# Side-chain swaps in a minibinder for a hemerythrin-like protein

The target is a hemerythrin-like domain-containing protein from Alphaproteobacteria, possibly represented here by a single domain.

Target sequence: MTHIENMTRVPALAGRYDFYGAVHKGLRRAQCNMLAAVGTADFADAQQTDALLDEFRRLLGLAAAHVVHEDATVHIALRSLSLPTDLIDEQHDDHRAAFLAFDALADRVENAEGPARLEAGRALYLAFAAYVADDFAHMHEEETVVMPLLWQHFTDAELLDMEMRIIGSMSPEENMAFTRIMVPAMAPAERRAMVGGMFRSMPRPVFDAVIGFAIRPVLAPAEFAALSNDIGLAA

Starting binder, 79 residues: MSDEIREKLRELADAIDDLYDNDDDDPDDDIDDIVDEMADAYEAIADDDDMSDDEARELLMEIISLFMKLMVIRRARRR

In silico complex, binder last:
Amino acid sequence: MTHIENMTRVPALAGRYDFYGAVHKGLRRAQCNMLAAVGTADFADAQQTDALLDEFRRLLGLAAAHVVHEDATVHIALRSLSLPTDLIDEQHDDHRAAFLAFDALADRVENAEGPARLEAGRALYLAFAAYVADDFAHMHEEETVVMPLLWQHFTDAELLDMEMRIIGSMSPEENMAFTRIMVPAMAPAERRAMVGGMFRSMPRPVFDAVIGFAIRPVLAPAEFAALSNDIGLAA
Amino acid sequence: MSDEIREKLRELADAIDDLYDNDDDDPDDDIDDIVDEMADAYEAIADDDDMSDDEARELLMEIISLFMKLMVIRRARRR
């Protein structure tokens, strides 16, 4: 079997609960956008650089929180049944080391001037490009190997319990930040299901706040208009 | 008014946790009561002209997070 054939072989969902899919689409999209932004940044412009690094640090904060949530729930559940976690534990250790390296690189960019800042910016870009490649492969491992292993050993009710513990452990700010990266990364049908569910379940003023904080700011006007039409919001 | 709203939100968080822990066969009435109380908390925040914008935003985000947890419980119970 060729390398490409191995990469494209994907177990079916078969109606099972998938708690990786939406958040990993969000992280992939956010990291792609950040990689492009770091690649096009004018590091000679201090104000533009400071704004970029603020966004960069916020994204890394979400990535780090995601690692913590999986360690505290999914990896514990797997180990409780003596199921293998060595590879994903090692990948999470590599991610933690990368997060420390990025803190140092961001500091170098902030504190450098002239040619040194341009060089630090290039170093940040190349390091982030390598990290994004590694993280995409890691998330693929979770989606194609770990998730099917979880399906073999846990009911959907138990998997939903893991998600509930994750959501309950997050601050309101963290929950909203994940929503902001997940919504624009969803296919239209997924977005309709999530946001339509909120519309039907929440008191209207609360739903309008979610729209204002987490949904309208992250969708293009045409995307928001399509969503609004699909879920029956007044035009 | 802020202290009353914070206490109400803590009570609602506890009520949501109790729904999860007790695994009631018929939770819909309890869920509806919690939803109504969250809506009242939201209106209290919106009506409080003395509350700072930062504090109002914080409390509103907490209400939203509680709704997110409640929707997971509702989905889990309907399976």
């Amino acid at each position: 079997m060729t390398h490409i054939e191995n990469m494209t072989r994907v177990p079916a969902l078969a109606g099972r609960y998938d708690f990786y899919g939406a958040v990993h689409k969000g992280l992939r999209r956010a990291q792609c956008n950040m990689l492009a932004a770091v690649g096009t940044a004018d590091f000679a412009d201090a104000q533009q650089t400071d704004a970029l690094l603020d966004e960069f640090r916020r994204l890394l904060g979400l990535a780090a929180a995601h690692v913590v949530h999986e360690d505290a729930t999914v990896h514990i559940a797997l180990r409780s049944l003596s199921l293998p976690t060595d590879l994903i534990d090692e990948q999470h250790d590599d991610h933690r080391a990368a997060f420390l390296a990025f803190d140092a690189l961001a500091d170098r960019v902030e504190n450098a001037e002239g040619p040194a800042r341009l060089e630090a910016g290039r170093a940040l870009y190349l390091a982030f490009a390598a990290y994004v490649a590694d993280d995409f492969a890691h998330m693929h491992e979770e989606e194609t190997v770990v998730m099917p292993l979880l399906w073999q050993h846990f009911t959907d009710a138990e998997l939903l319990d893991m998600e509930m513990r994750i959501i309950g452990s997050m601050s309101p700010e963290e929950n909203m930040a994940f929503t902001r990266i997940m919504v624009p990364a969803m296919a239209p049908a997924e977005r309709r299901a999530m946001v339509g569910g909120m519309f039907r379940s929440m008191p209207r003023p609360v739903f309008d706040a979610v729209i204002g904080f987490a949904i309208r700011p992250v969708l293009a006007p045409a995307e928001f208009a399509a969503l609004s039409n699909d879920i029956g919001l007044a035009a | 008014m802020s202290d009353e709203i914070r206490e109400k939100l803590r009570e609602l968080a506890d009520a949501i946790d109790d729904l999860y822990d007790n695994d009631d066969d018929d939770p819909d009435d309890d869920i509806d009561d919690i939803v109504d109380e969250m809506a009242d908390a939201y209106e209290a925040i919106a009506d409080d002209d003395d509350m700072s914008d930062d504090e109002a935003r914080e409390l509103l985000m907490e209400i939203i997070s509680l709704f997110m947890k409640l929707m997971v419980i509702r989905r889990a119970r309907r399976r």

The site is largely helical. It runs from the target's Leu160, Asp161 and Met164, past Pro172 and Met176, to a nonpolar stretch between Met198 and Phe213. The binder meets it mainly with its third helix. All structures and binding effects here are model predictions, not experimental findings.

## S52T

If the binder takes on S52T, its engagement with the target will likely be preserved. Neither serine nor threonine makes steady target contact from this loop, so the starting sequence remains the working design.

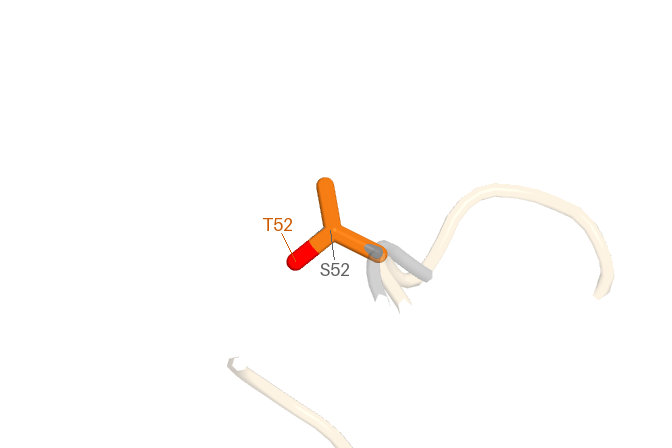
S52T, with no target residue close enough to draw; close-ups show old side chains in gray, new ones in orange and target residues in blue. The close-ups each come from a single predicted structure, whose polar contacts are dashed; the text follows the consensus of the predictions, so the two can differ.

## R79M

R79M appears inconsequential for predicted binding. The binder's terminal arginine has no steady partner, whereas methionine reaches the target's Asp156, Ala157 and Leu160. Contact at a chain end may be too loose to matter, and the swap is not kept.

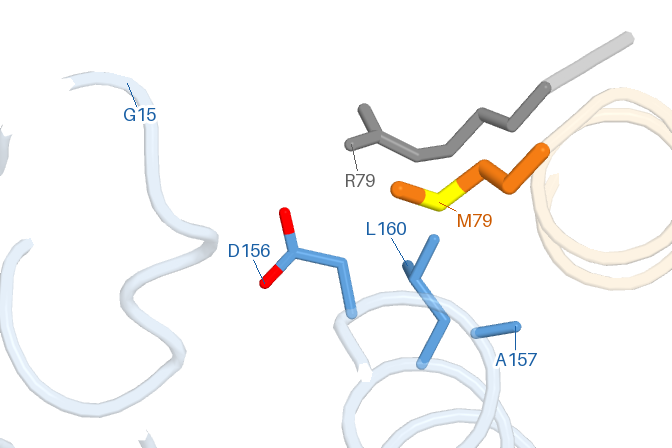
R79M beside target Asp156, Ala157 and Leu160.

## E43P and R74T

Introduce E43P and R74T and predicted binding declines, with no reliable pose. Binder Glu43 has no steady target contact and Arg74 only grazes target Ser201. Proline may disrupt the second helix, though the threonine could contribute too. Both are dropped.

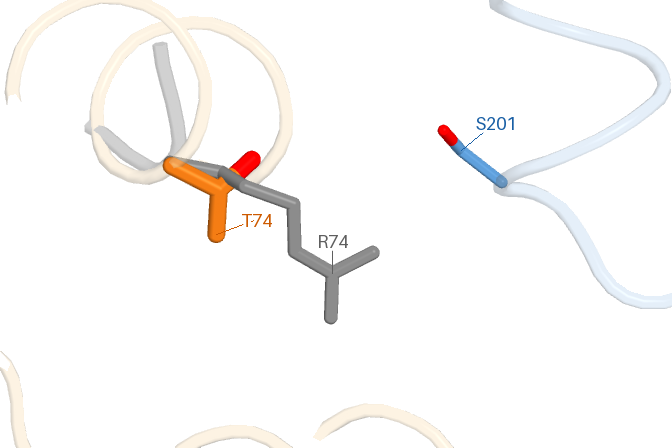
R74T near target Ser201, with the variant laid onto the earlier design's pose.

## Y20Q and M61L

The Y20Q and M61L variant is predicted to be affinity-neutral. Glutamine keeps the tyrosine's hydrogen bond to target Asp161 and its contact with Met164. Leucine, nonpolar like methionine, meets the same target residues: Pro172, Glu173, Met176 and Phe213. The working design stands.

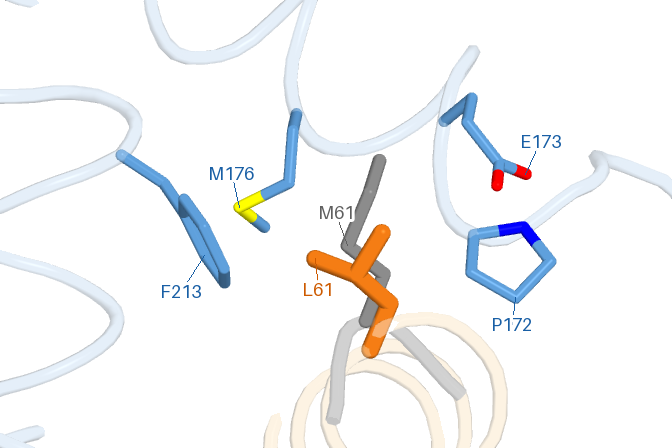
M61L among target Pro172, Glu173, Met176 and Phe213.

## V72H and R79L

With V72H and R79L, engagement will likely stay about the same. Histidine adds target Ile167 to valine's contact with Met164, and leucine reaches target Asp156, Ala157 and Leu160. Binder Tyr20 loses its hydrogen bond to Asp161, perhaps offsetting those gains. Neither swap is kept.

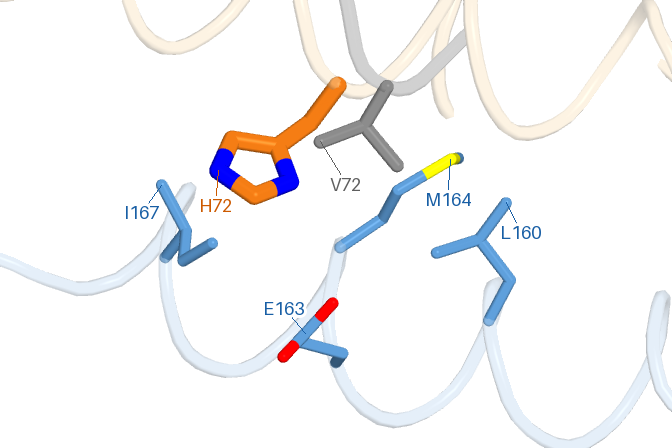
V72H near target Met164 and Ile167.

## I64N and R75F

It seems that I64N with R75F is unfavorable to predicted binding, and the pose becomes uncertain. Binder Ile64 nestles among target Met176, Ala209, Val210 and Phe213, where asparagine's amide would find few polar partners. Phenylalanine also cannot make Arg75's hydrogen bond to target Tyr17. Either could be responsible, and both are discarded.

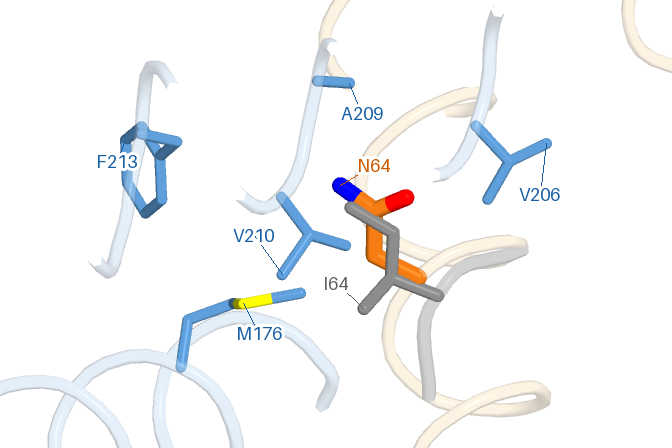
I64N facing target Met176, Ala209, Val210 and Phe213.

## Y42N and R75K

Introduce Y42N and R75K and the model shows no real shift in binding. Asparagine retains the tyrosine's contacts with target Pro205 and Val206. Lysine trades arginine's hydrogen bond to target Tyr17 for contact with Leu160, suggesting that bond is dispensable. The working design is unchanged.

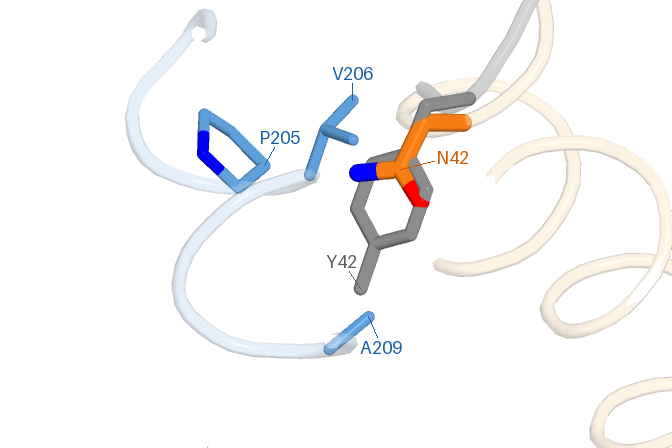
Y42N beside target Pro205 and Val206.

## E62K and M71A

E62K with M71A is predicted to reduce affinity, leaving no dependable pose. Binder Met71 lies against target Gly197, Met198 and Ser201, a surface alanine is probably too short to cover. The charge reversal at Glu62, beside target Pro172, may also matter. Neither is retained.

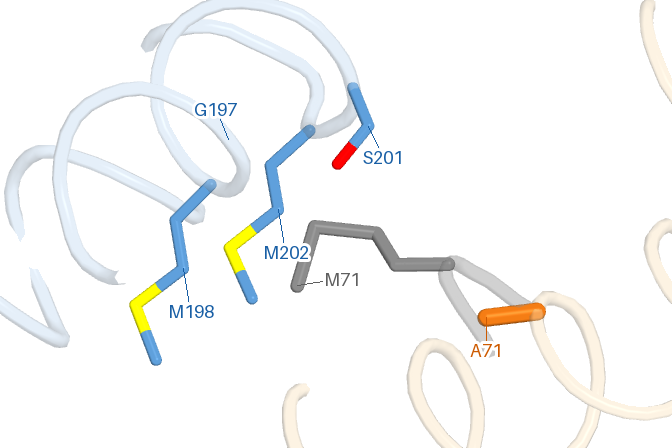
M71A opposite target Gly197, Met198 and Ser201.

## S65V

If the binder takes on S65V, engagement will likely hold steady. Valine gives up serine's hydrogen bond to target Asn175 but still touches it and Pro172. That bond appears unnecessary, and with no gain the swap is set aside.

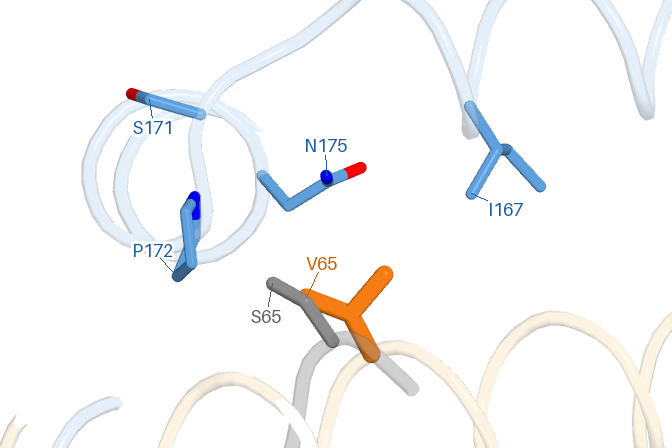
S65V beside target Pro172 and Asn175.

## L60D and A76G

L60D with A76G looks unfavorable to predicted binding, and the model cannot settle on a pose. Aspartate brings a charge where leucine meets the target's nonpolar Ala209 and Phe213. Glycine removes the methyl group touching target Leu160 and may loosen the helix. Their effects cannot be separated, and both are dropped.

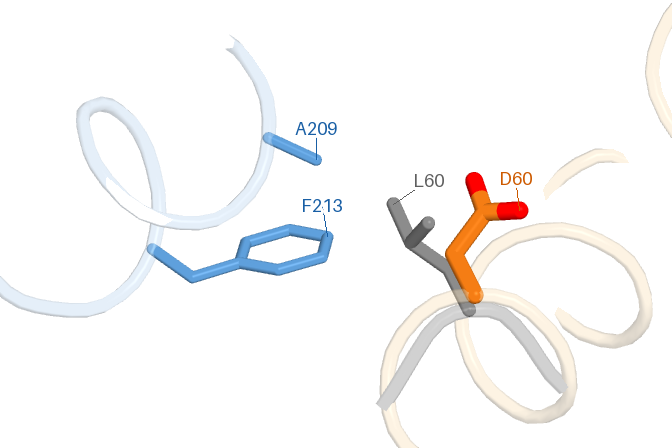
L60D facing target Ala209 and Phe213.

## A39L and F67M

Introduce A39L and F67M and predicted binding improves. Leucine, on the second helix, extends alanine's contact with target Pro203 to Pro205. Methionine keeps phenylalanine's partners, target Met202, Pro203 and Val206. Binder Lys69 and Val72 gain target Ile167, while Tyr20 loses Asp161. A closer nonpolar fit around the prolines is plausible, though neither swap can be credited alone. Both enter the working design.

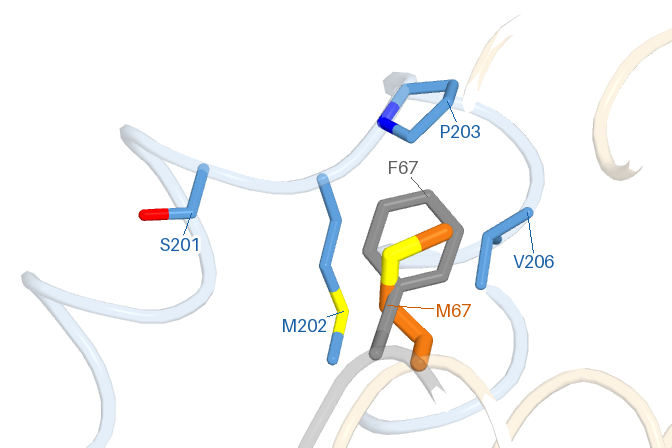
F67M against target Met202, Pro203 and Val206.

## L60W

L60W is predicted to reduce affinity sharply, with no trustworthy pose. Binder Leu60 rests against target Phe213, and tryptophan's large, rigid ring probably cannot fit that space. Being nonpolar seems insufficient here, and leucine stays.

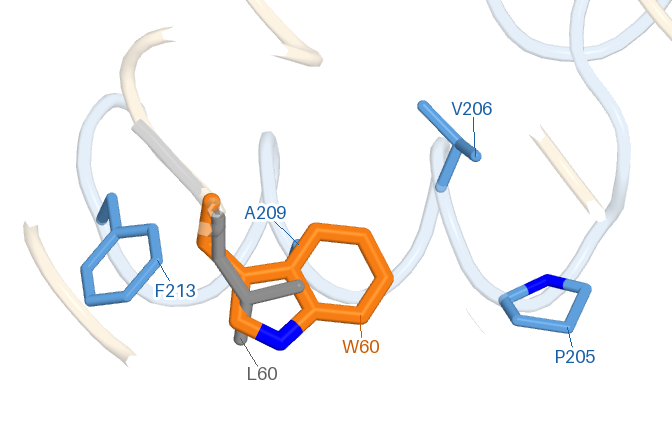
L60W near target Ala209 and Phe213.

## L39F and I63L

With L39F and I63L, engagement will likely be impaired. Phenylalanine still meets target Pro203 and Pro205, but leucine at 63 loses isoleucine's contact with target Val206, perhaps because it branches differently. The pair is not kept.

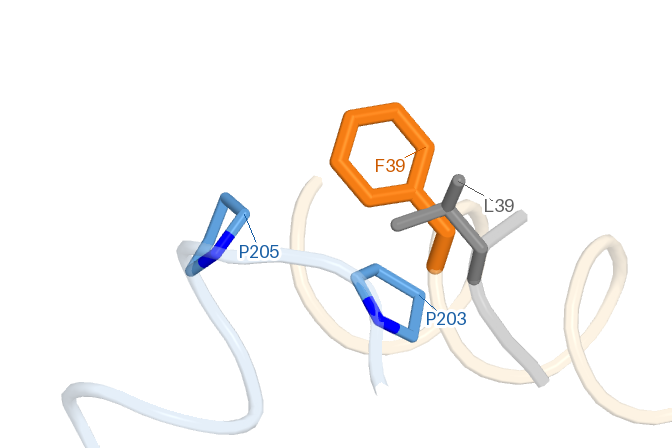
L39F, from the paired variant, beside target Pro203 and Pro205.

## L39F alone

By itself, L39F also appears unfavorable to predicted binding. The ring touches the same target prolines as leucine, but binder Met67 loses Pro203, suggesting crowding. This swap could explain the preceding decline without I63L. Leu39 stays.

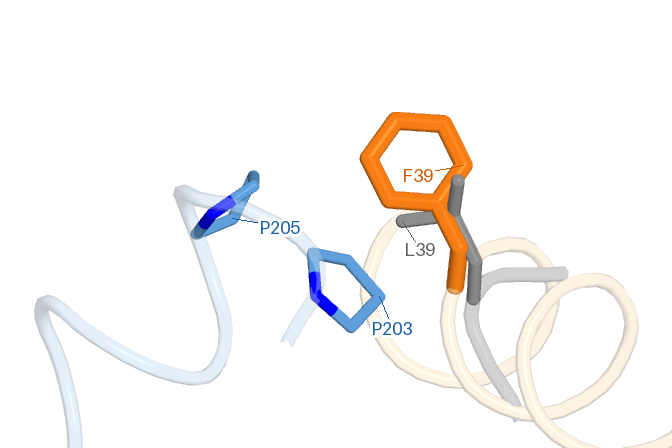
L39F alone, beside target Pro203 and Pro205.

## V72I and R77Q

Introduce V72I and R77Q and computed binding declines. Isoleucine keeps valine's contacts with target Met164 and Ile167, while glutamine loses only arginine's glancing touch on Met164. Binder Glu58 comes near target Glu173 and may repel it, but the contacts offer no clear explanation. Both swaps are dropped.

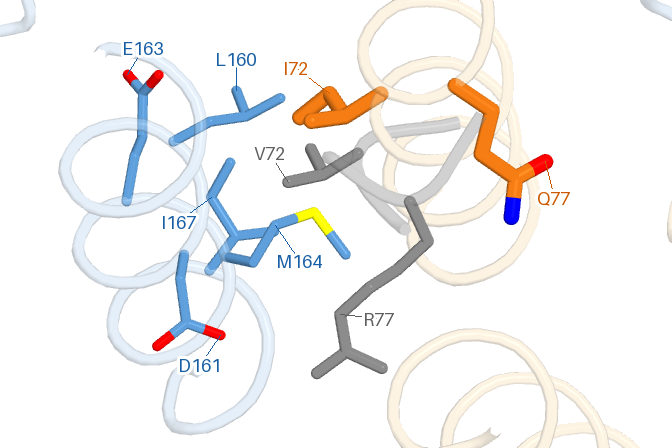
V72I and R77Q near target Met164 and Ile167.

## R75L and A76S

The R75L and A76S variant is predicted to lower affinity. Leucine loses arginine's faint contacts with target Tyr17, Leu160 and Glu163, and polar serine only brushes Leu160, which alanine sits against. Binder Lys69 and Val72 also lose target Ile167. This end of the helix seems to loosen, and neither swap is kept.

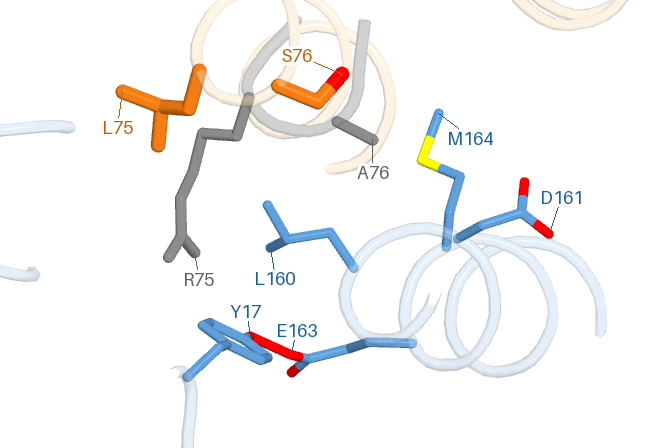
R75L and A76S near target Tyr17, Leu160 and Glu163.

## A76M

If the binder takes on A76M, engagement will likely be enhanced. Methionine keeps alanine's contact with target Leu160 and extends to Asp161. Binder Tyr20 regains its hydrogen bond to Asp161 and Lys69 meets target Met164, although Met67 loses Val206 and Val72 loses Ile167. The longer nonpolar chain probably covers this patch better. It joins the working design.

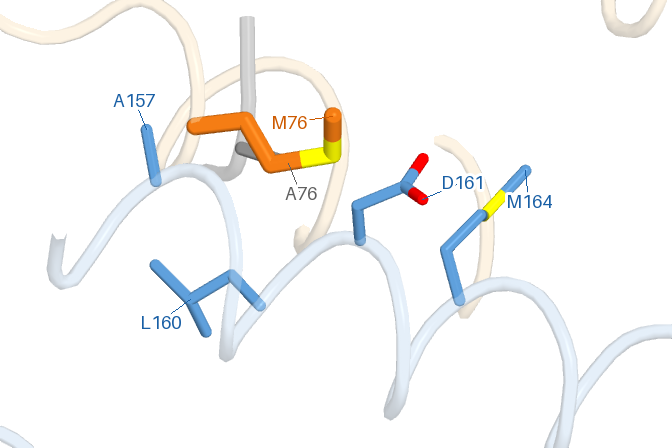
A76M against target Leu160 and Asp161.

## M61L and S65R

It seems that M61L with S65R is favorable to predicted binding. Leucine again keeps methionine's partners. Arginine gives up serine's Pro172 contact and Asn175 hydrogen bond, but still touches Asn175 and hydrogen-bonds to the target backbone at Ile167 and Gly168. Its reach and donor groups suit backbone carbonyls and could explain the gain, though it is not tested alone. Both swaps are kept.

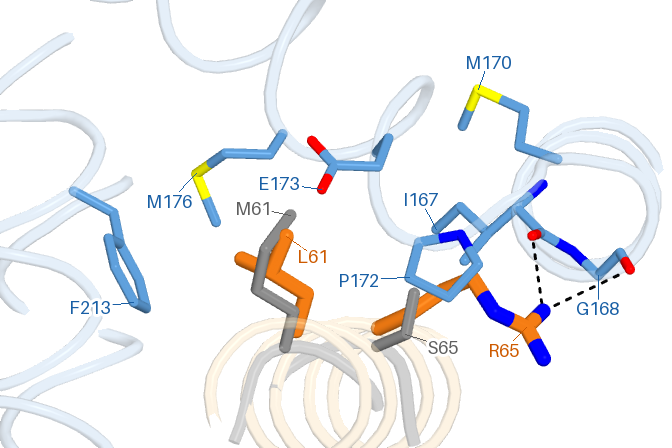
M61L and S65R near target Ile167, Gly168, Pro172 and Met176.

## The resulting design

The best design carries A39L, M61L, S65R, F67M and A76M. It is predicted to bind far better than the start, with a confidently modelled interface.

Final sequence: MSDEIREKLRELADAIDDLYDNDDDDPDDDIDDIVDEMLDAYEAIADDDDMSDDEARELLLEIIRLMMKLMVIRRMRRR

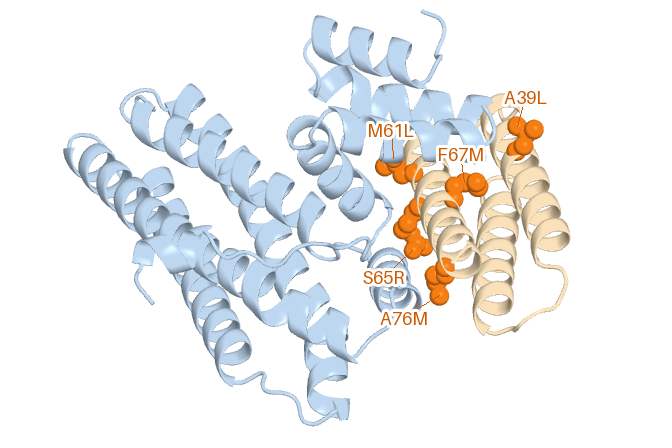
The final complex, with the target in pale blue, the binder in pale orange and side chains that differ from the start as orange spheres.

## What this target wants

The predictions favor a helix presenting medium-sized nonpolar side chains. Binder Leu60, Leu61 and Ile64 gather around target Phe213, with the latter two also meeting Met176. Binder Leu39 and Met67 flank target Pro203, Ile63 meets Val206, and Met71 covers Gly197, Met198 and Ser201. Toward the helix end, binder Val72 and Met76 cover target Leu160, with methionine preferred over alanine at 76.

Polar contacts complement this surface: binder Arg65 with the target backbone, Tyr20 with Asp161, and a salt bridge from Arg57 to Glu173. Positions 20, 42, 52 and 79 appear tolerant of the swaps tried.

The clearest things to avoid are tryptophan at 60 and phenylalanine at 39. Paired swaps suggest, less firmly, avoiding polar or charged residues at 60 and 64, alanine at 71, glycine or serine at 76, and proline in the second helix.